The starting design was a nanobody (VHH) that sat with all three of its complementarity-determining regions (CDRs) against a largely helical surface of its target, a terminase or one domain of it. Every structure and binding outcome described here was predicted by computation, not measured.

Target sequence: MAKKKIPTVDTIKKRTIEDMESLGVYKKEYRDLIDIYADTYYSYLTAQKEFEEGGRQFETMTAAGNPKKSGIVDSIEKLRKDIIAYSDRLCLSPKSLETVTAEKQNKSTLASVLSKLE

Starting nanobody: EVQLLESGGGEVQPGGSLRLSCAASGSIGIVLEQSWYRQAPGKQREWVSTISDLGSTEYAESVKGRFTISRDNAKNTLYLQMSSLRAEDTAVYYCARLYSSPEYGLILLYYWGQGTLVTVKP

In silico complex, binder last:
Amino acid sequence: MAKKKIPTVDTIKKRTIEDMESLGVYKKEYRDLIDIYADTYYSYLTAQKEFEEGGRQFETMTAAGNPKKSGIVDSIEKLRKDIIAYSDRLCLSPKSLETVTAEKQNKSTLASVLSKLE
Amino acid sequence: EVQLLESGGGEVQPGGSLRLSCAASGSIGIVLEQSWYRQAPGKQREWVSTISDLGSTEYAESVKGRFTISRDNAKNTLYLQMSSLRAEDTAVYYCARLYSSPEYGLILLYYWGQGTLVTVKP
Repeated sequence: MAKKKIPTVDTIKKRTIEDMESLGVYKKEYRDLIDIYADTYYSYLTAQKEFEEGGRQFETMTAAGNPKKSGIVDSIEKLRKDIIAYSDRLCLSPKSLETVTAEKQNKSTLASVLSKLE
Repeated sequence: EVQLLESGGGEVQPGGSLRLSCAASGSIGIVLEQSWYRQAPGKQREWVSTISDLGSTEYAESVKGRFTISRDNAKNTLYLQMSSLRAEDTAVYYCARLYSSPEYGLILLYYWGQGTLVTVKP
């Protein structure tokens, strides 16, 4: 049975840099943000795996007996929002790419990167 | 490659209901968000609703209490149940998906459907 493999933080960093270089948006000044992004994405993948292996418990009970959002669900939601926000700052989202890339070339640039992702 | 196809639009009387569907073909990674947008004639595209990767939902104020976003992951389909429809809900409705590919790097990819027209008679 194939095991789900979460890429290492270093692998995520390298791939993020490669994507940014391919899109022409890489700058040396982004190195610290890339580190945070890679850590955040790794944490998101890890939390998703733990959520699945833990039986997908969306809620726990308060002392008063009312349901509340489980800590793992709360973490996943925050990490997702952070991933999107960091991706925007790194010019890796479609909205950010429209700002950086000429309008005529926008679609072909994204399609080129997508085809390499397979 | 991902393609999104909306259906379920049509004409309806004020106060009526419609259910929109958005079937997705293909998958290229993790779906971070699925959303509905709409565009009325002569206006900018506006956000309507989003369902997250874990199923939490958010709605624009103009549709809260009247619209319900949902999904069926087994059918790879997004839904928008619209009720208490008003003339101002007349628009082309678009579904959208935000993908992340964890295997290669982290370009977020936003895919759009072609749209389905909803007309609420005055």

Residues are numbered sequentially along each chain, not by an antibody scheme. CDR1 and CDR2 gathered around target Tyr44 and Arg80, with binder Glu33 and Asp53 both forming salt bridges to that arginine. The long CDR3 made mostly hydrophobic contacts, reaching target residues that included Ile12, Tyr41, Ile84 and Pro94. Each variant was made from the best design so far and compared with it.

The first variant combined E33S, S56R and L106P. Binder Glu33 had paired with target Arg80 and touched Ile84, while binder Ser56 had no consistent partner. Binder Leu106 had rested on target Ile12, Tyr37 and Tyr41, with backbone hydrogen bonds to Asp19 and Tyr37. The combination scored below the start and gave no reliable pose. Losing the salt bridge or constraining the backbone with proline could have been responsible, but the effects were not separable.

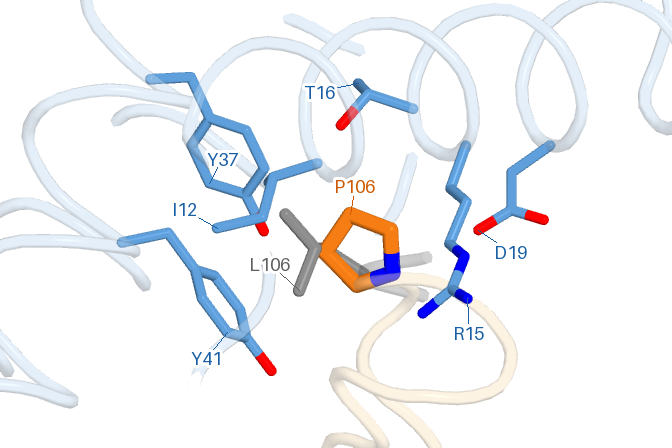
L106P, with the old side chain in gray, the new one in orange and target residues including Ile12, Tyr37 and Tyr41 in blue. Each close-up shows one of several predicted models, with close polar atoms joined by dashes; some don't hold up in repeat predictions, and the text doesn't count them.

P102D placed a carboxylate in CDR3, where proline had only grazed target Pro7 and Tyr41. It was predicted to be deleterious. The binder's placement became uncertain, perhaps because a short, charged side chain suited these largely nonpolar neighbors poorly.

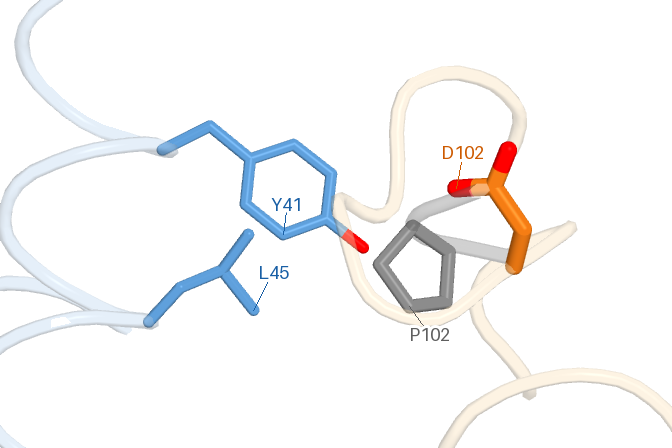
P102D, laid onto the earlier design's pose, beside target Tyr41 and Leu45.

L108Y enlarged a CDR3 leucine that lay against target Ile84, Ser87 and Ser93 and shared a backbone hydrogen bond with Leu92. The variant came out far behind in the prediction, without a dependable pose. A rigid aromatic ring may not have fitted where the two backbones approached so closely.

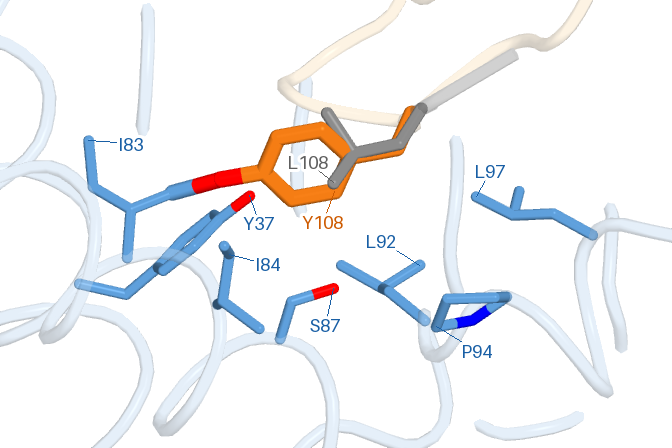
L108Y among target Ile83, Ile84, Ser87, Leu92 and Pro94.

S56N, Y104E and G105Y were made together. In the binder, Ser56 had lacked a steady contact, Tyr104 had leaned on target Leu117, and Gly105 had brushed target Arg15 and Asp19. The set was expected to reduce affinity sharply. No trustworthy complex emerged, so crowding at the former glycine remained only one possible cause.

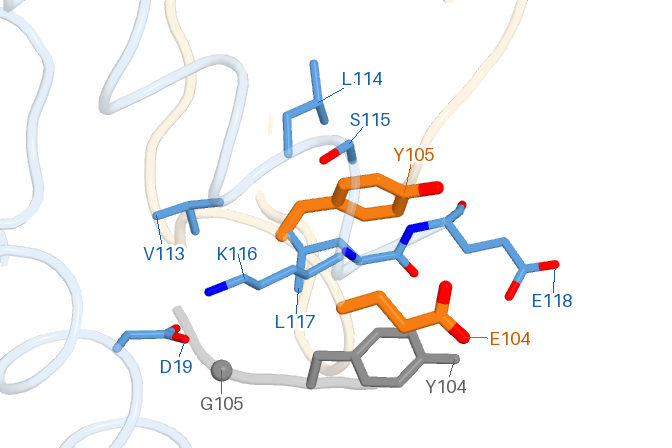
G105Y and Y104E, laid onto the earlier design's pose, near target Asp19, Val113 and Leu117.

Another variant carried Q34M, S101D and Y110N. Binder Gln34 had no regular partner, binder Ser101 lightly touched target Tyr41, and binder Tyr110 covered target Pro94. This variant scored far below the start and could not be placed with confidence. The contacts did not reveal which replacement was responsible.

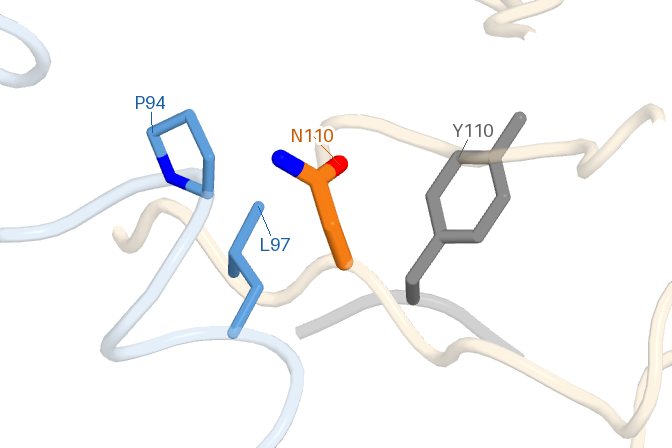
Y110N beside target Pro94 and Leu97.

S52E lengthened and charged a CDR2 serine that rested against target Arg80. The replacement was predicted to be strongly deleterious, and no reliable pose formed. Although glutamate can pair with arginine, it may have been too large here, or too close to the binder's acidic Glu33 and Asp53.

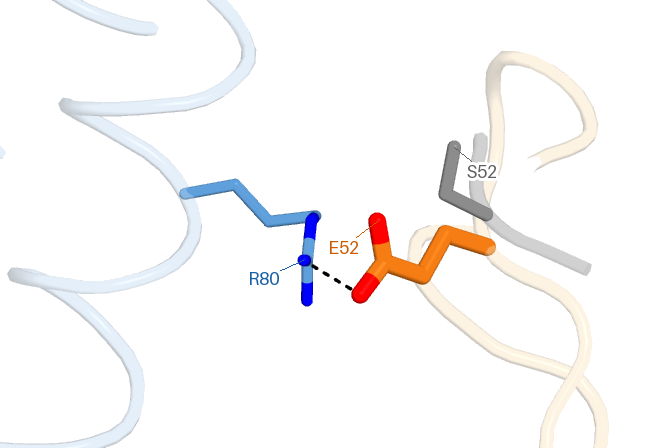
S52E next to target Arg80.

D53I put a hydrophobic residue in place of the CDR2 aspartate that hydrogen-bonded to target Tyr44 and Gln48 and paired with Arg80. It fell far behind in the prediction. The pose was unresolved, plausibly because an isoleucine side chain can supply none of those polar interactions.

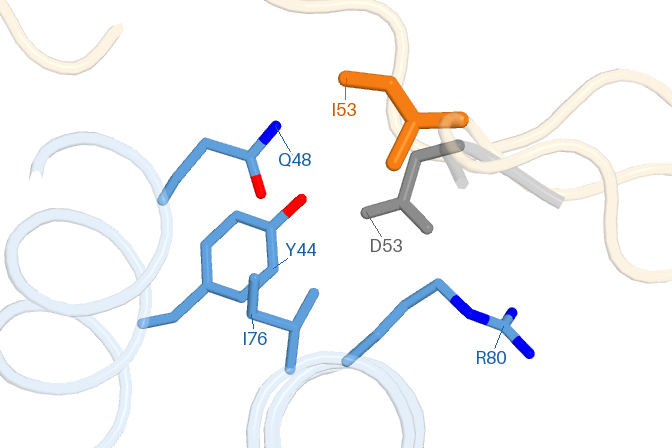
D53I with target Tyr44, Gln48, Ile76 and Arg80.

L108F introduced phenylalanine where the binder's leucine met target Ile84, Ser87 and Ser93. It was expected to reduce affinity greatly and yielded no credible pose. Since tyrosine had behaved similarly, the ring's bulk or shape seemed a likelier obstacle than the hydroxyl group.

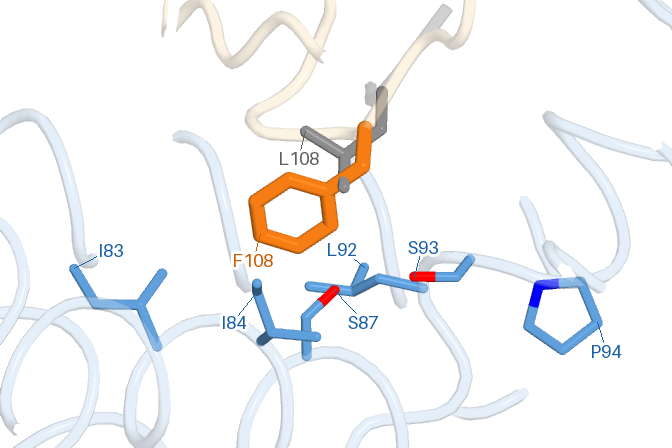
L108F among target Ile84, Ser87, Leu92 and Ser93.

D53E added a methylene to the binder aspartate that engaged target Tyr44, Gln48 and Arg80. It was predicted to be neutral and was not kept. Glutamate preserved both hydrogen bonds but lost the salt bridge. Elsewhere, binder Ser52 and Glu58 gained polar contacts with target Glu77 and Lys81, respectively, while binder Glu33 left target Ile84. Set beside D53I, this suggested that hydrogen bonding mattered more here than the particular ion pair.

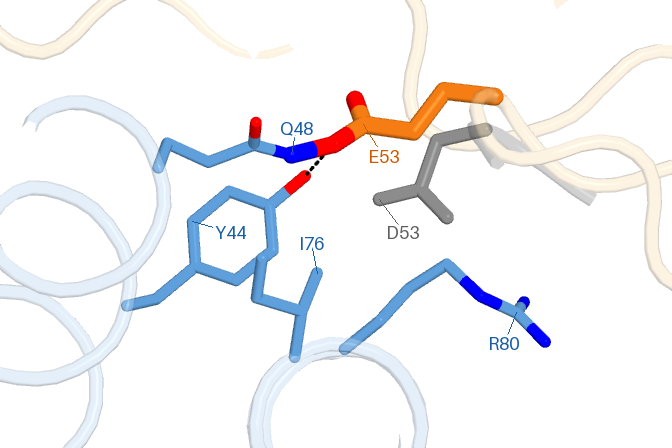
D53E beside target Tyr44, Gln48 and Arg80.

L54S shortened a CDR2 leucine nestled against target Phe51, Val73 and Ile76. The variant scored far below the start, with no well-defined placement. Serine was probably too small and polar to cover this hydrophobic patch.

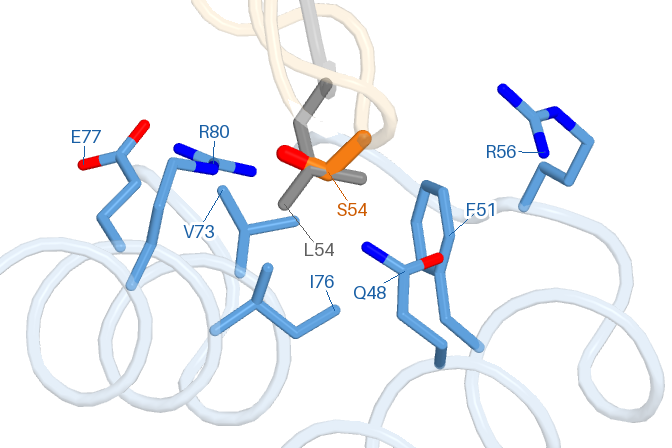
L54S facing target Phe51, Val73 and Ile76.

G105N added a side chain where CDR3 skimmed target Arg15 and Asp19. It came out behind in the prediction, and its pose was uncertain. The loop may have needed glycine's small size or backbone freedom, which would also fit the earlier variant containing G105Y.

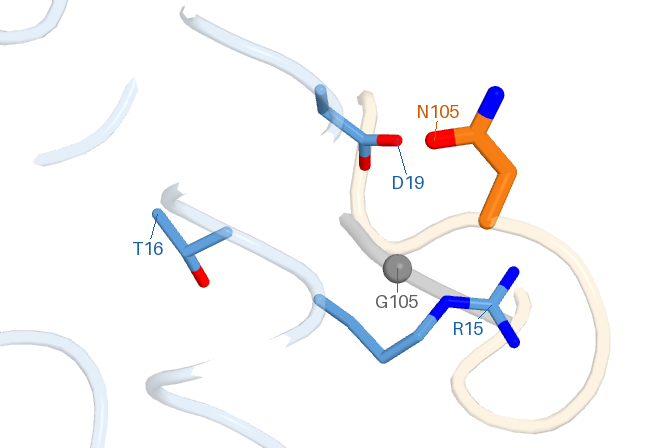
G105N near target Arg15, Thr16 and Asp19.

S52R, D53P and Y104L changed two loops at once. The serine had touched target Arg80, the aspartate had bonded to target Tyr44, Gln48 and Arg80, and the tyrosine had contacted target Leu117. Together they were predicted to be highly deleterious, leaving no dependable pose. Placing a positive charge near target Arg80 while removing its acidic partner was a plausible cause, though no replacement was isolated.

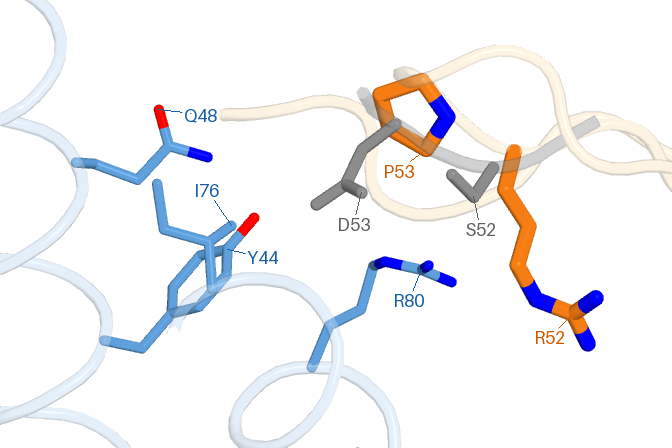
D53P and S52R with target Tyr44, Gln48 and Arg80.

P102Y put an aromatic ring in place of the CDR3 proline at the fringe of target Pro7 and Tyr41. It scored above the start and became the best design so far. The tyrosine lay against target Lys4, binder Leu106 gained contact with target Arg15, and binder Leu108 lost target Ser93. The larger side chain probably reached surface that neither proline nor aspartate could cover.

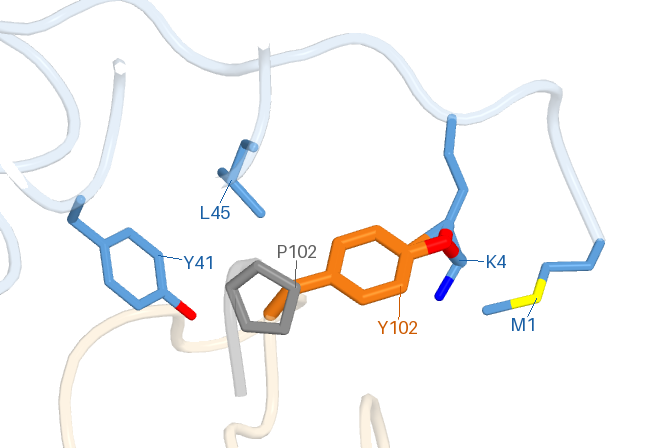
P102Y with target Met1, Lys4, Tyr41 and Leu45.

Y102E exchanged that tyrosine, resting on target Lys4, for glutamate. The replacement was expected to reduce affinity, so tyrosine stayed. Glutamate only grazed target Ala2 and Lys4, the pose shifted, and contacts with target Arg15, Tyr44 and Leu117 were lost elsewhere. Together with P102D, this implied that packing served the position better than negative charge, even beside a lysine.

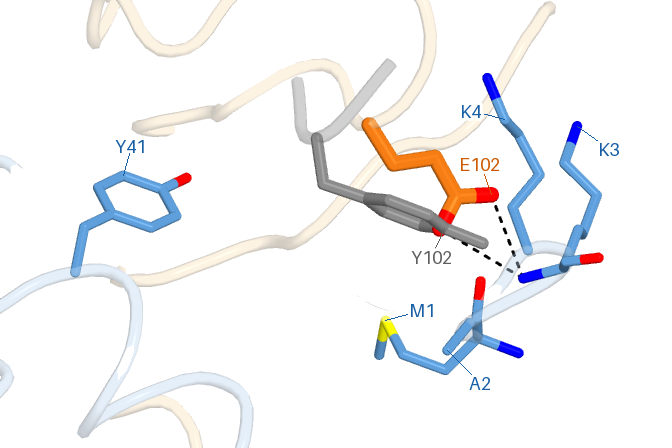
Y102E near target Ala2, Lys4 and Tyr41.

L106Y enlarged a CDR3 leucine that now contacted target Ile12, Arg15 and Thr16. It was predicted to be beneficial and was carried forward with P102Y. The ring lay among target Pro7, Ile12, Arg15 and Tyr41, and its backbone hydrogen-bonded to target Tyr37. Fuller packing may have outweighed binder Asp53's loss of its bonds to target Tyr44 and Arg80, although new contacts with target Met1 and Glu77 could also have helped.

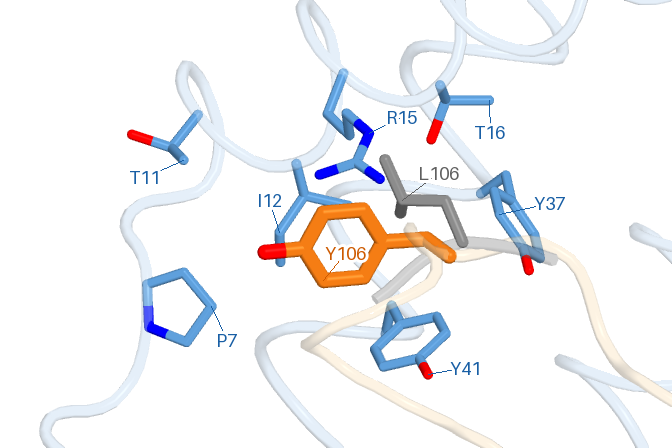
L106Y among target Pro7, Ile12, Arg15, Tyr37 and Tyr41.

S100G removed a CDR3 side chain that hydrogen-bonded to target Tyr41. The variant came out about level in the prediction and was set aside. Glycine hardly touched that tyrosine, binder Asp53 recovered its bonds to target Tyr44 and Arg80, and binder Ser52 lost its bond to target Glu77. The hydrogen bond to Tyr41 apparently contributed little, or its loss was offset.

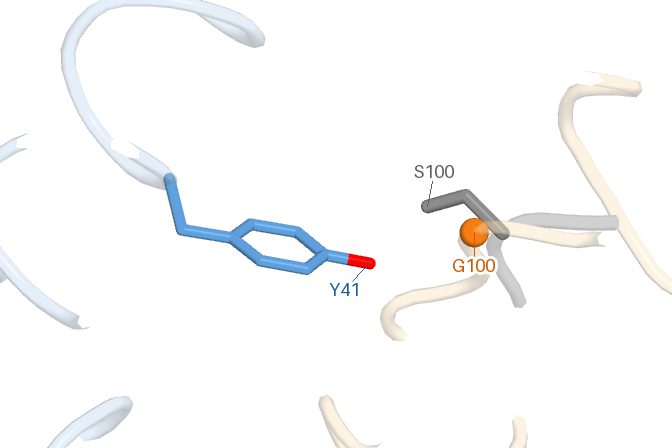
S100G beside target Tyr41.

Y106F took the hydroxyl off the binder ring lying among target Pro7, Ile12, Arg15 and Tyr41. It scored about the same as the best design so far, and tyrosine was retained. Phenylalanine kept those contacts and the backbone bond to target Tyr37, suggesting that the ring itself provided the advantage over leucine.

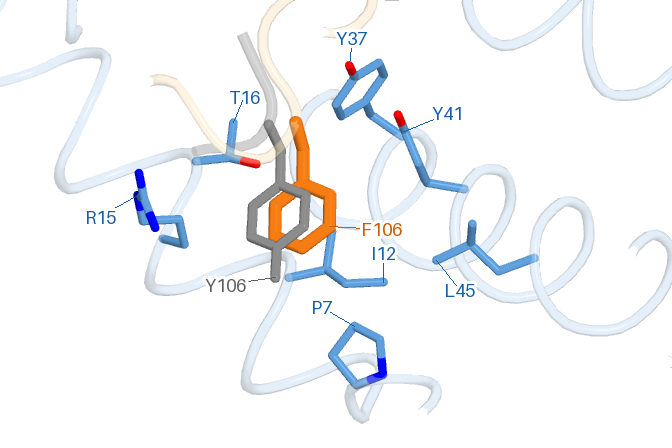
Y106F with target Pro7, Ile12, Arg15 and Tyr41.

S100A left a methyl group where the binder's serine had hydrogen-bonded to target Tyr41. It was expected to enhance affinity greatly and was adopted. Alanine settled against target Tyr41 and Tyr44, and the pose shifted, bringing binder Ile30 onto target Tyr44, Leu45 and Gln48. Binder Glu33 lost its contacts with target Arg80 and Ile84, and binder Ser52 its bond to target Glu77. A small nonpolar group probably suited the aromatic surface better than a hydroxyl, which is costly to bury, while offering packing that glycine could not.

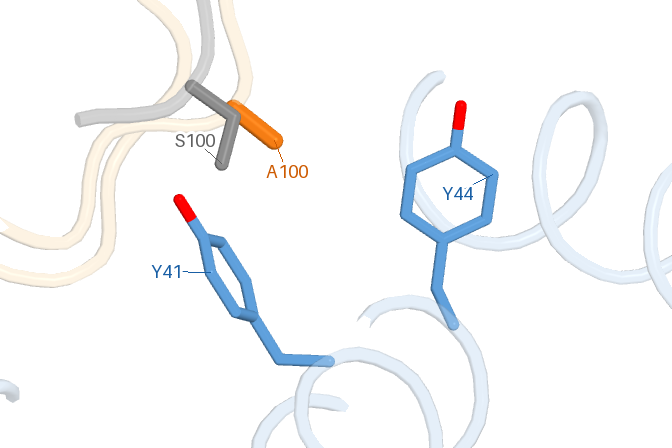
S100A beside target Tyr41 and Tyr44.

E103D, Y104I and Y110S were combined in CDR3. The glutamate had formed a salt bridge with target Lys4, while the two tyrosines had touched target Val113 and Pro94, respectively. The variant came out ahead in the prediction, and all three replacements were kept. Aspartate maintained the salt bridge, isoleucine only brushed target Arg15 and Leu110, and serine still met target Pro94. Some contacts with target Tyr41, Tyr44 and Ser87 disappeared elsewhere. The contacts did not explain the gain, and no single replacement could be credited.

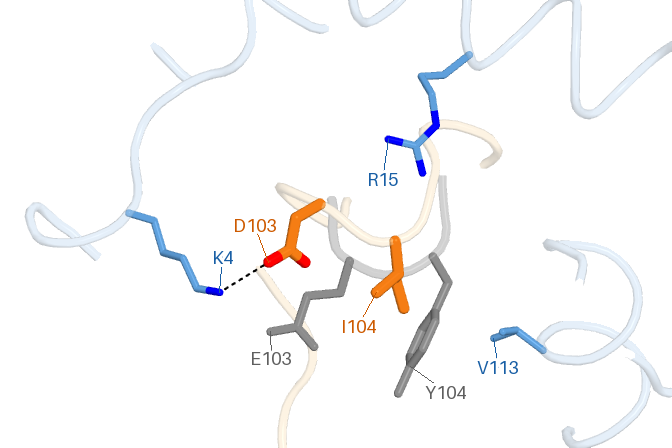
Y104I and E103D with target Lys4, Arg15 and Val113.

The best design overall carried S100A, P102Y, E103D, Y104I, L106Y and Y110S. It scored far above the start, and its interface was predicted with confidence.

Final nanobody: EVQLLESGGGEVQPGGSLRLSCAASGSIGIVLEQSWYRQAPGKQREWVSTISDLGSTEYAESVKGRFTISRDNAKNTLYLQMSSLRAEDTAVYYCARLYASYDIGYILLSYWGQGTLVTVKP

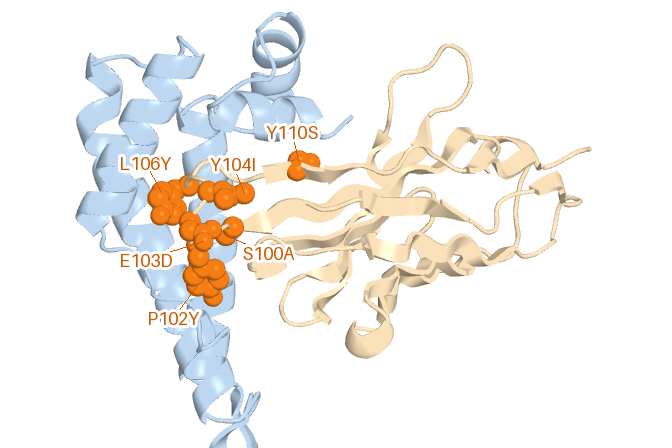
The whole final complex, with the target in pale blue, the binder in pale orange and side chains that differ from the start as orange spheres.

Taken together, the predictions favored a binder with closely fitted nonpolar contacts around target Tyr41 and Tyr44. In CDR3, this meant alanine at position 100, tyrosine at 102 reaching target Lys4, and either tyrosine or phenylalanine at 106, among target Pro7, Ile12 and Arg15. Leucine was preferred at binder position 108, against target Ile83 and Ile84, and at binder position 54, on the patch around target Phe51. Binder position 53 accepted either aspartate or glutamate as a polar partner for target Tyr44 and Gln48. Binder Asp103, Ile104 and Ser110 were supported only as a set.

Within the binder, the predictions disfavored aromatic rings at 108, serine at 54, isoleucine at 53 and replacement of the glycine at 105. They also disfavored glutamate in place of the small serine at 52 and either acidic residue at 102, despite nearby positive charges on the target. Matching the size and polarity of each site appeared to matter more than adding opportunities for salt bridges.